# Side-chain swaps in a minibinder against a copper(I)-binding protein

The target was a copper(I)-binding protein from Rhodobacterales.

Target sequence: MKRRFAQGALILQLALWPLAALSQQATGDGDIIVEKLWARATTPGNKAAAVYLTIRNTGQNQIDLIGVRTDRASIETLHKTTTDAQGSVRMSALANLWIAPGESVTLEPGGLHVMLLDLDTPLIEGETLPLRLKFYDGDDLTVIVPILPSDTTGPQP

Starting minibinder: EVPLFRIDGDTLYNAEAYAPGMTPEEAAAEFAASSEAFKANEDEYELDRVFEFDENGDVPIFVFVLVKKQ

Folding the sequences together gives this model.
Amino acid sequence: MKRRFAQGALILQLALWPLAALSQQATGDGDIIVEKLWARATTPGNKAAAVYLTIRNTGQNQIDLIGVRTDRASIETLHKTTTDAQGSVRMSALANLWIAPGESVTLEPGGLHVMLLDLDTPLIEGETLPLRLKFYDGDDLTVIVPILPSDTTGPQP
Amino acid sequence: EVPLFRIDGDTLYNAEAYAPGMTPEEAAAEFAASSEAFKANEDEYELDRVFEFDENGDVPIFVFVLVKKQ
């Protein structure tokens, strides 16, 4: 009986989630839109974190993301997670991400992400994390990443 | 078979998944003993730090940071 009322609450959360994503879609410089940003809160003692986001190229020229910077970590890299045929998970760094005109690149668990290492302070649920995205032939773009609960599996619920 | 990646002139790193329940110390020992990428660079680089990372809560990933000797 009560579980069927809980389904209604889940539907409302899904409907509200797109509206919250629209409020963040204006982050960008002309042809670049960064949206669906999130990171998990860190547990005590853990100094590594991943940041996820989507970059859309609405322009006519290729965009080349070449780096990420934050004052909160000493090492910031673009990363790719891969899983081989035996189920072994590996991560490797990428020098850049190329985004063709009209295309998007999504950073998400199990795929591409920003890796932050040696965090100076924990990422606290409910706070935000500024990141500076660096582009090869363009201005840096500062984005604000919401920090979500440590068990979150996707962008803002 | 993940190659070491140069982050910052003198710093290399690698990230690999290891068995559940492995400690960072055990993972570092296994990395030093078996990684072809580490062995190819151990004359110039030493293992400096190990970070444990868990993207989805199931399999620990360890990130190995190497720094140039001298």

All structures and binding outcomes described here were computed, and none was measured in an assay.

## Variant 1

The first swap was Phe51 to Met, in the binder's third strand, where the ring lay against the target's Lys47, Leu117 and Asp118. It was predicted to impair binding, and the starting design remained the incumbent. The variant could not be placed reliably on the target. Methionine is hydrophobic too, so the site probably depended on the ring's broad, rigid face.

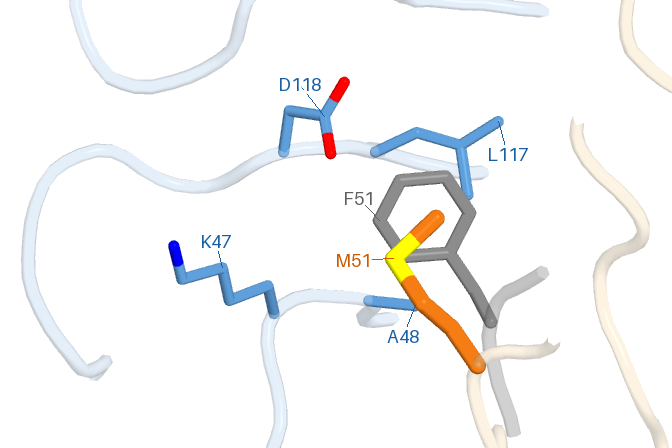
Phe51 to Met near the target's Lys47, Leu117 and Asp118, with the old side chain gray, the new one orange and target residues blue. Each close-up shows one of several predicted models, with close polar atoms joined by dashes; the text goes by what most predictions agree on, which may be fewer bonds.

## Variant 2

Ile7 to Met was combined with Tyr13 to Arg. In the first strand, Ile7 touched the target's Ile75; in the second, Tyr13 hydrogen-bonded to the target's Thr77 and His79 and reached its Ala93. Predicted binding was weaker, with no dependable arrangement of the complex. Two compact or rigid side chains had become long, flexible ones, and either could have been responsible.

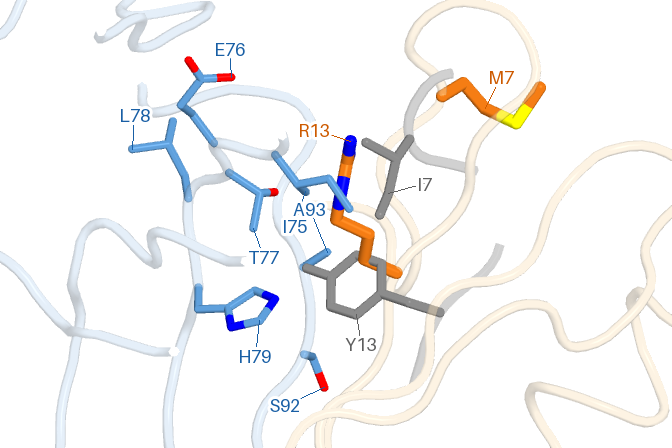
Tyr13 to Arg and Ile7 to Met, with the target's Ile75, Thr77, His79 and Ala93.

## Variant 3

This variant took Ala15 to Val, Phe53 to Asn and Glu55 to Met. Ala15 made a backbone hydrogen bond with the target's Met91, and Phe53 rested on the target's Ala49, Ala50, Met91 and Met115. Glu55, in a loop, hydrogen-bonded to the target's Arg40, Tyr52, Thr81 and Gly110.

The predicted loss was large, and the binding mode became uncertain. Replacing a ring with a small amide on such a nonpolar patch was a plausible cause, although the other swaps may have contributed.

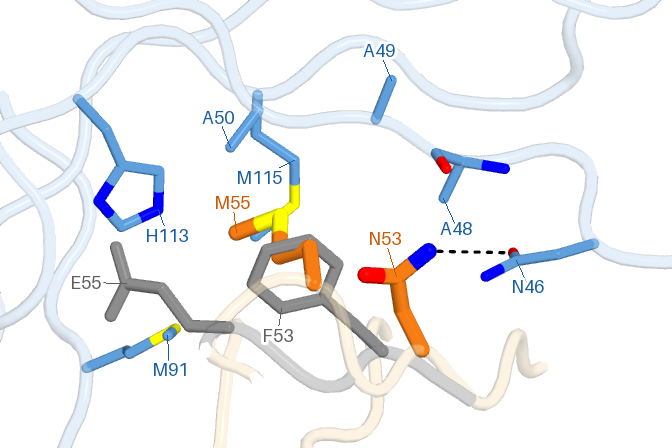
Glu55 to Met and Phe53 to Asn, with the target's Ala49, Ala50, Met91 and Met115.

## Variant 4

Glu16 to Ala came with Glu55 to Lys. Glu16 only grazed the target's Val89, while Glu55 held the hydrogen bonds just described. The variant was predicted to bind more weakly and had no well-defined position. Charge reversal at 55 was the likelier culprit, since lysine cannot accept hydrogen bonds as a carboxylate does and might be repelled by the target's Arg40.

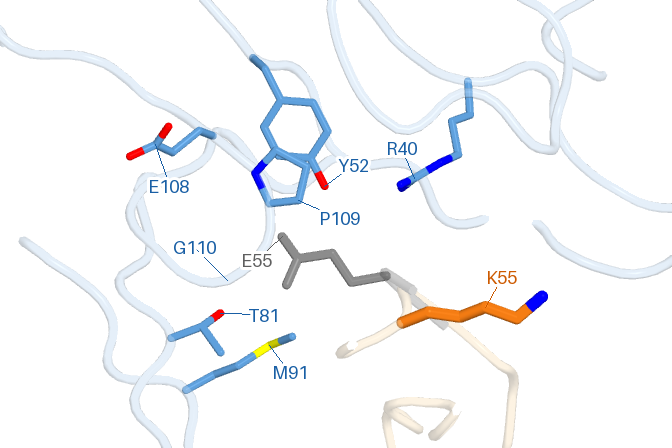
Glu55 to Lys among the target's Arg40, Tyr52, Thr81, Pro109 and Gly110.

## Variant 5

The swaps were Val2 to Lys, Ile7 to Arg and Glu16 to Asp. These residues had met the target's Arg90, Ile75 and, marginally, Val89, respectively. Predicted binding was essentially unchanged, and the incumbent stayed.

Arg7 kept contact with the target's Ile75, formed a salt bridge with its Glu76 and hydrogen-bonded to its Ser74 backbone. However, Arg7 also sat near the target's Arg69, and Lys2 near its Arg90. New attractions and repulsions may have roughly cancelled.

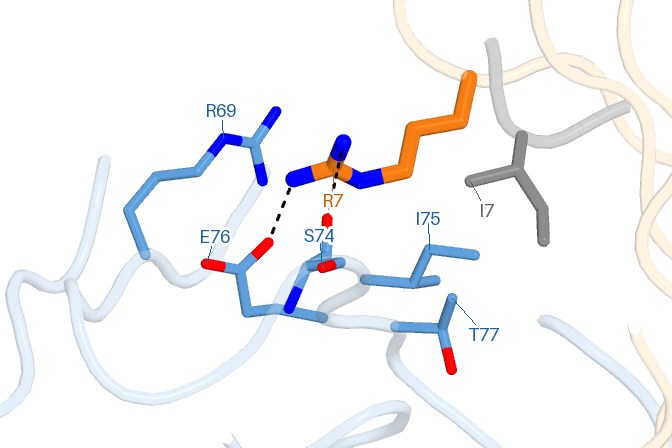
Ile7 to Arg beside the target's Arg69, Ser74, Ile75 and Glu76.

## Variant 6

Here Glu1 to Ala and Glu16 to Lys accompanied Arg49 to Phe. The glutamates brushed the target's Arg90 and Val89, respectively, while Arg49, in the third strand, formed a salt bridge with its Asp118. The predicted effect was strongly negative, and no trustworthy complex emerged. Phenylalanine could not keep the salt bridge, and removing acids near the target's Arg90 may have added to the cost.

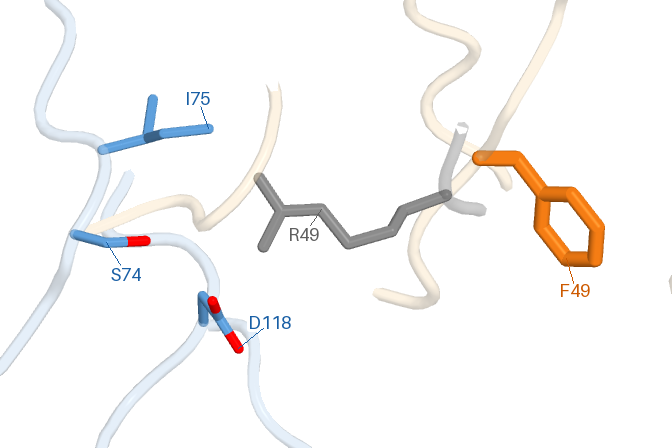
Arg49 to Phe, with the variant laid onto the earlier design's pose, near the target's Ser74, Ile75 and Asp118.

## Variant 7

Arg49 to Ala was paired with Glu52 to Thr. Arg49 supplied the bridge to the target's Asp118, and Glu52 lay at the fringe of its Asn46 and Ala48. The result was a predicted loss, again without a settled placement. Since Glu52 made so little contact, the missing salt bridge was the simpler explanation.

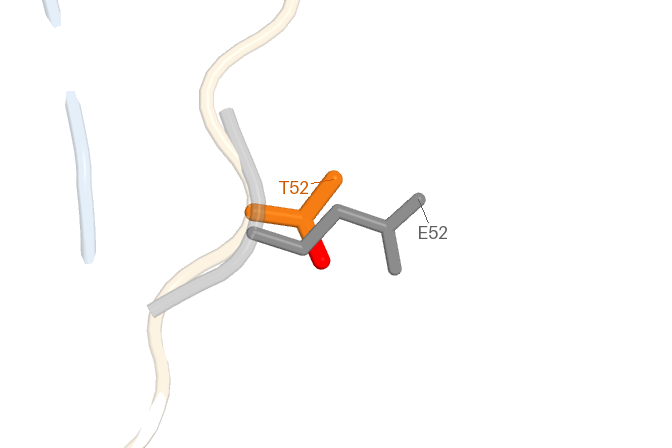
Glu52 to Thr, with no target residue close enough to be drawn.

## Variant 8

Val63 to Phe was a single swap in the fourth strand, where the valine touched the target's Leu117. It was predicted to improve binding, and this variant became the incumbent.

The ring kept that contact and extended to the target's His79, Met91 and Met115, apparently filling a largely hydrophobic space that valine was too short to occupy. The binder's Val59 also came against the target's Val89, while Ala17 of the binder lost its backbone hydrogen bond to that residue.

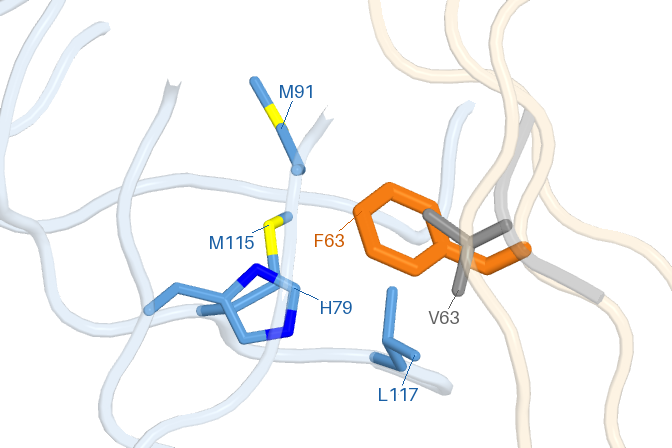
Val63 to Phe among the target's His79, Met91, Met115 and Leu117.

## Variant 9

Next came Phe51 to Glu with Ile61 to Val. Phe51 covered the target's Lys47, Leu117 and Asp118, and Ile61, in the fourth strand, touched its Val89 and Met91. Predicted binding was much weaker.

Glu51 put a negative charge beside the target's Asp118, and Val61 reached only its Met91. A new salt bridge from the binder's Glu16 to the target's Arg90 did not compensate. Losing the ring and adding repulsion probably accounted for much of the damage.

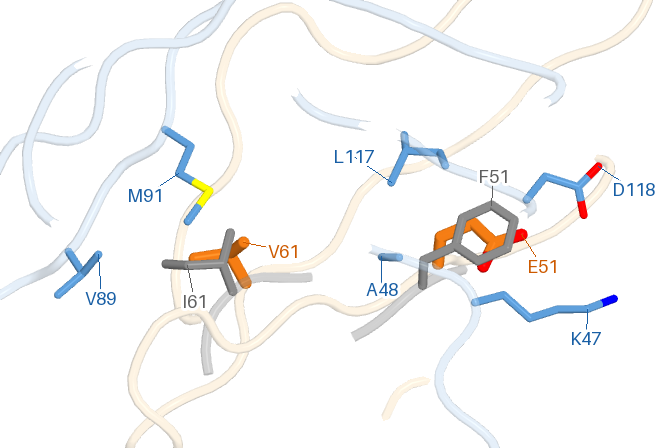
Phe51 to Glu and Ile61 to Val, with the target's Val89, Met91, Leu117 and Asp118.

## Variant 10

Val59 to Pro altered a loop residue that leaned on the target's Val89. The predicted effect was negative. Proline made no lasting contact, the binder's Glu55 lost packing against the target's Tyr52 and Met91, and its Tyr13 lost the hydrogen bond to the target's Thr77. Proline's restricted backbone may have reshaped the loop and shifted the binder.

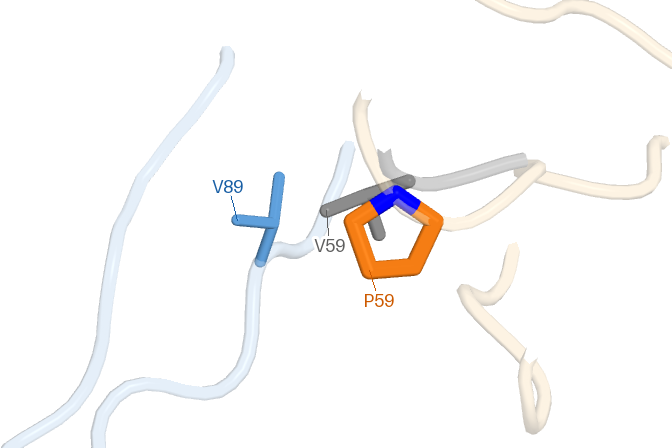
Val59 to Pro beside the target's Val89.

## Variant 11

Tyr13 to Leu was tried with Phe62 to His. Tyr13 hydrogen-bonded to the target's Thr77 and His79 and touched its Ala93, whereas Phe62 had no persistent contact with the target. The pair gave a predicted gain and was carried forward.

Leu13 gave up the hydrogen bonds and settled against the target's Leu117, while His62 stayed out of the interface. Leucine may have complemented the binder's Phe63, which touched the same target residue, though neither swap was tested alone. Tyrosine's hydrogen bonds were evidently dispensable in this setting.

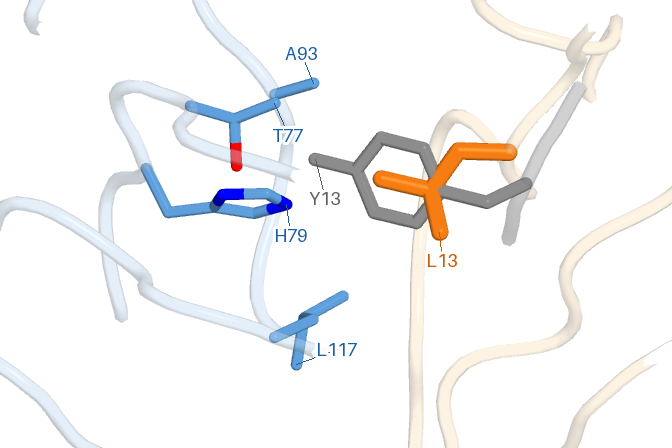
Tyr13 to Leu, with the target's Thr77, His79, Ala93 and Leu117.

## Variant 12

This variant joined Arg49 to Glu with Phe63 to Leu. Arg49 now hydrogen-bonded to the target's Ser74 as well as pairing with its Asp118, and Phe63 spanned the target's His79, Met91, Met115 and Leu117. The combination was predicted to impair binding. Glu49 faced the target's Asp118 with the same charge, and Leu63 no longer reached its His79 or Met91. Either change could explain the result.

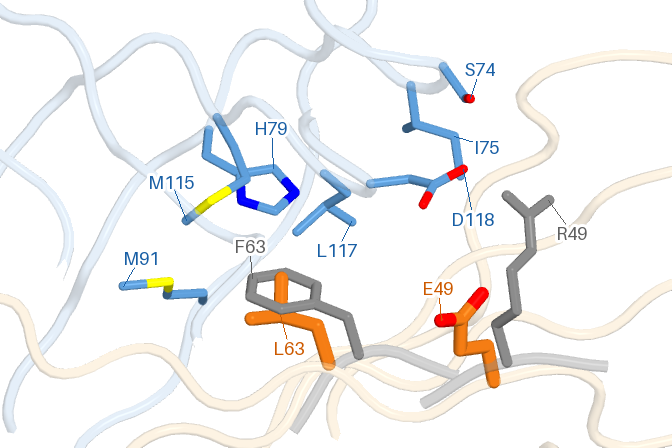
Phe63 to Leu and Arg49 to Glu, with the target's His79, Met91, Met115, Leu117 and Asp118.

## Variant 13

The swaps were Glu30 to Lys and Asn41 to Ile, in the binder's helices, and Asn56 to Asp, in a loop. Neither helical residue engaged the target, and Asn56 only skimmed its Arg40 and Pro109. Predicted binding was stronger, and all three swaps entered the incumbent.

Lys30 and Ile41 remained clear of the target, and Asp56 touched its Arg40 only lightly. The binder's Glu55, however, exchanged a backbone hydrogen bond to that arginine for a salt bridge and left the target's Met91 and Pro109. A more acidic loop might suit the arginine, but indirect effects from the helices could not be excluded.

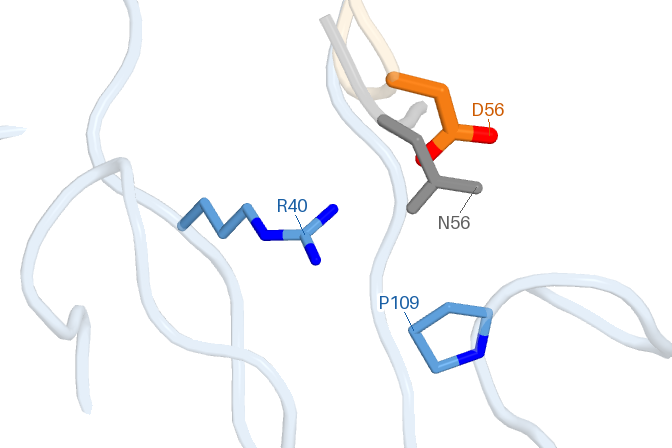
Asn56 to Asp near the target's Arg40 and Pro109.

## Variant 14

Phe5 to Leu was combined with Glu55 to Gly. In the first strand, Phe5 lay across the target's Ala93, Leu94 and Ala95, while Glu55 bonded to its Arg40 and Tyr52. The variant was predicted to bind more weakly.

Leu5 touched only the target's Thr77 and Ala93, Gly55 made no stable contact, and the binder's Val2 came away from the target's Arg90 and Ser92. Contact thus thinned in separate regions, and both may have mattered.

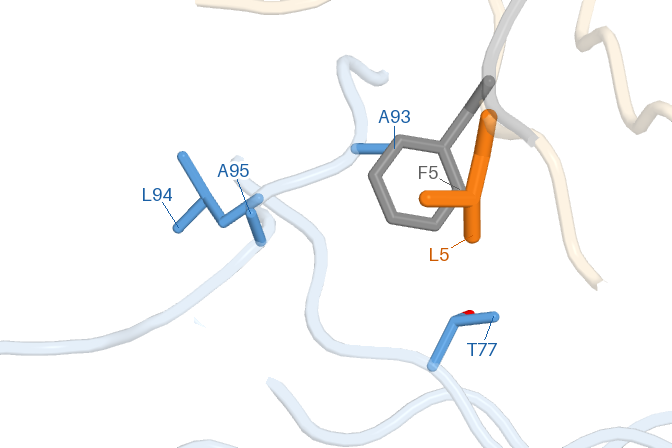
Phe5 to Leu, with the target's Thr77, Ala93, Leu94 and Ala95.

## Variant 15

Ala15 to Asn, Phe51 to Trp and Phe63 to Val were made together. Ala15 by now scarcely reached the target's Met91, while the two rings met its Leu117 and their respective neighbouring patches. A large predicted loss followed, with the binder's placement unresolved. Valine reversed the helpful swap of variant 8, and tryptophan may have been too bulky at 51, but their shares could not be separated.

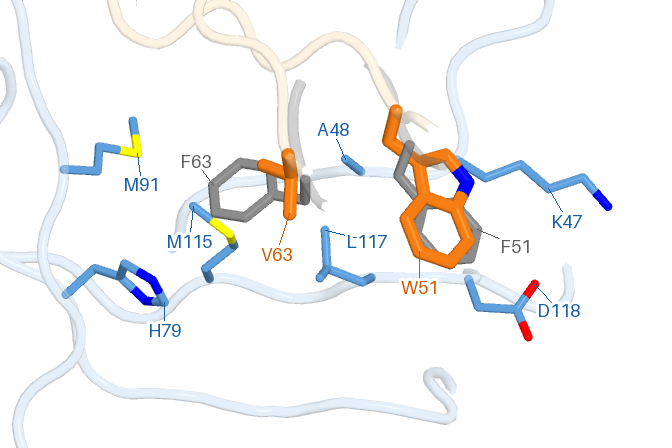
Phe51 to Trp and Phe63 to Val, with the target's Lys47, His79, Met91, Met115, Leu117 and Asp118.

## Variant 16

Phe5 to Leu was now made alone, replacing the ring that covered the target's Ala93, Leu94 and Ala95. The predicted effect was negative even with Glu55 retained.

Leucine again met the target's Thr77 and Ala93 while missing its Leu94 and Ala95, suggesting that the ring's reach mattered. The binder's Glu55 also moved from the target's Arg40 toward its Pro109 and Gly110, a change with no obvious local cause.

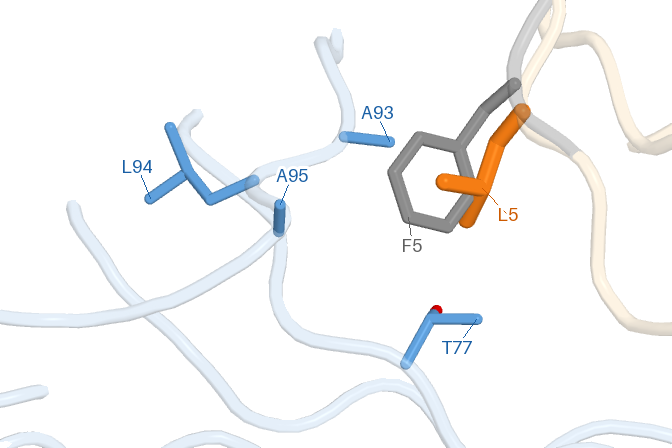
Phe5 to Leu on its own, beside the target's Thr77, Ala93, Leu94 and Ala95.

## Variant 17

Ile61 to Leu changed the branching of a side chain that rested on the target's Met91. Predicted binding was weaker. Leucine kept that contact, so the local contacts did not explain the result, although the binder's Glu55 again lost its salt bridge to the target's Arg40. Isoleucine's stronger preference for a β-strand may have played a part.

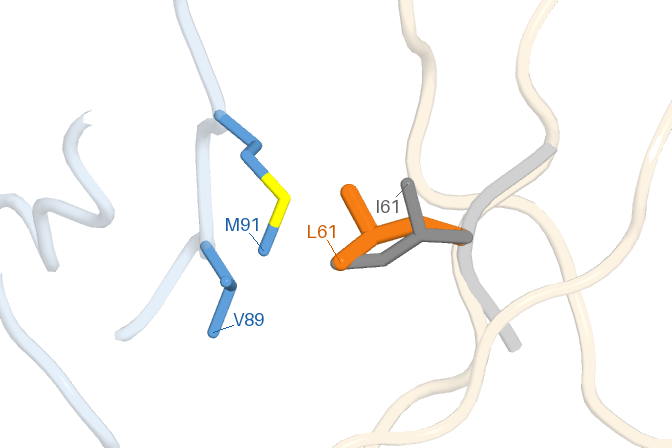
Ile61 to Leu near the target's Val89 and Met91.

## Variant 18

This variant took Val2 to Ile, Ile7 to Lys and Phe51 to Lys. Val2 touched the target's Arg90 and Ser92, Ile7 its Ile75, and Phe51 its Lys47, Leu117 and Asp118. The swaps were predicted to impair binding severely, and no convincing complex formed. Position 7 had accepted a positive charge in variant 5, so suspicion fell mainly on 51, where lysine removed the ring and may have been repelled by the target's Lys47.

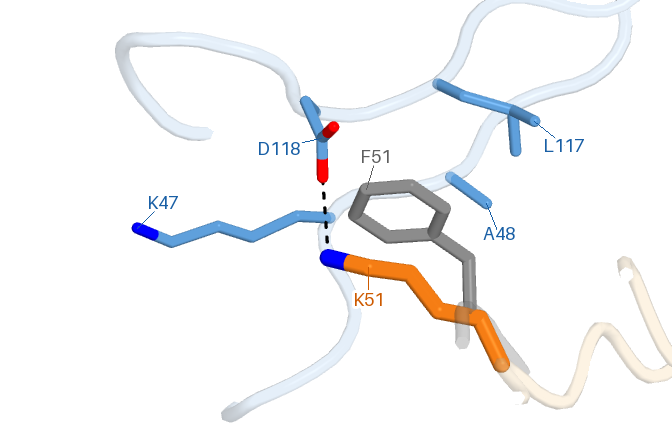
Phe51 to Lys, with the target's Lys47, Leu117 and Asp118.

## Variant 19

Phe5 to Val was paired with Phe63 to Trp. Phe5 spanned the target's Ala93 to Ala95, and Phe63 sat among its His79, Met91, Met115 and Leu117. The predicted loss was large.

Val5 retained only the target's Ala93, the binder's Val2 left the target's Ser92, and the Glu55 salt bridge disappeared. Trp63 touched the same residues as phenylalanine had. Shortening position 5 fitted the earlier leucine result, though tryptophan may also have crowded its site.

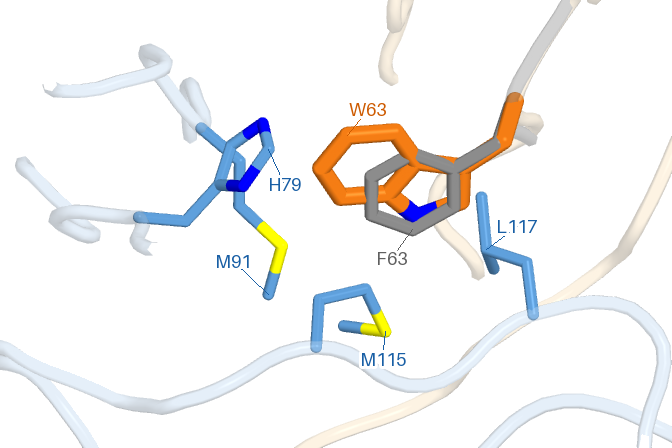
Phe63 to Trp among the target's His79, Met91, Met115 and Leu117.

## The final design

The best design was variant 13, which carried Tyr13 to Leu, Glu30 to Lys, Asn41 to Ile, Asn56 to Asp, Phe62 to His and Val63 to Phe. It was predicted to bind far more tightly than the starting design, and its interface was modelled with confidence.

Final sequence: EVPLFRIDGDTLLNAEAYAPGMTPEEAAAKFAASSEAFKAIEDEYELDRVFEFDEDGDVPIHFFVLVKKQ

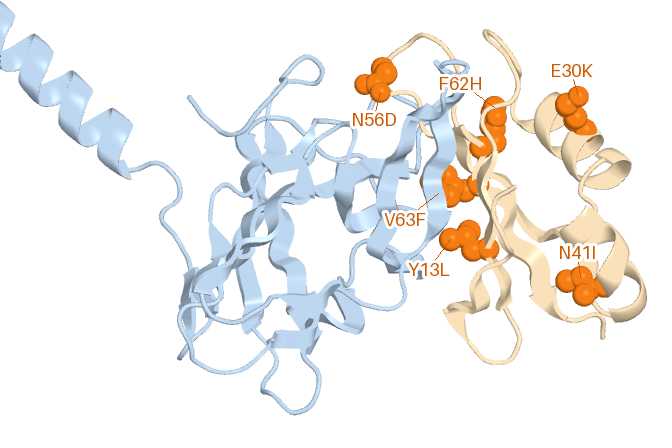
The whole final complex, with the target pale blue, the binder pale orange and side chains that differ from the start as orange spheres.

## What this target wants

The predictions favored a hydrophobic strand face covering the target's Met91, Met115 and Leu117, with phenylalanine at binder positions 51, 53 and 63 and another at 5 over the target's Ala93 to Ala95. Single swaps supported the rings at 5, 51 and 63; the evidence for 53 came only from a combination. Around them, the preferred design had Leu13 against the target's Leu117, Ile61 against its Met91, Ile7 and Val65 against its Ile75, and Val2 by its Arg90 and Ser92.

At the edges, the predictions favored complementary charges: arginine at binder position 49 for the target's Asp118, and glutamate at 55, possibly helped by aspartate at 56, for its Arg40 and Tyr52.

They argued against smaller or non-aromatic replacements for the interface rings, any charge at 51, an acid at 49, proline at 59 and even leucine at 61. Tryptophan at 51 or 63 appeared only in combinations predicted to bind much more weakly, so nothing supported going larger than phenylalanine.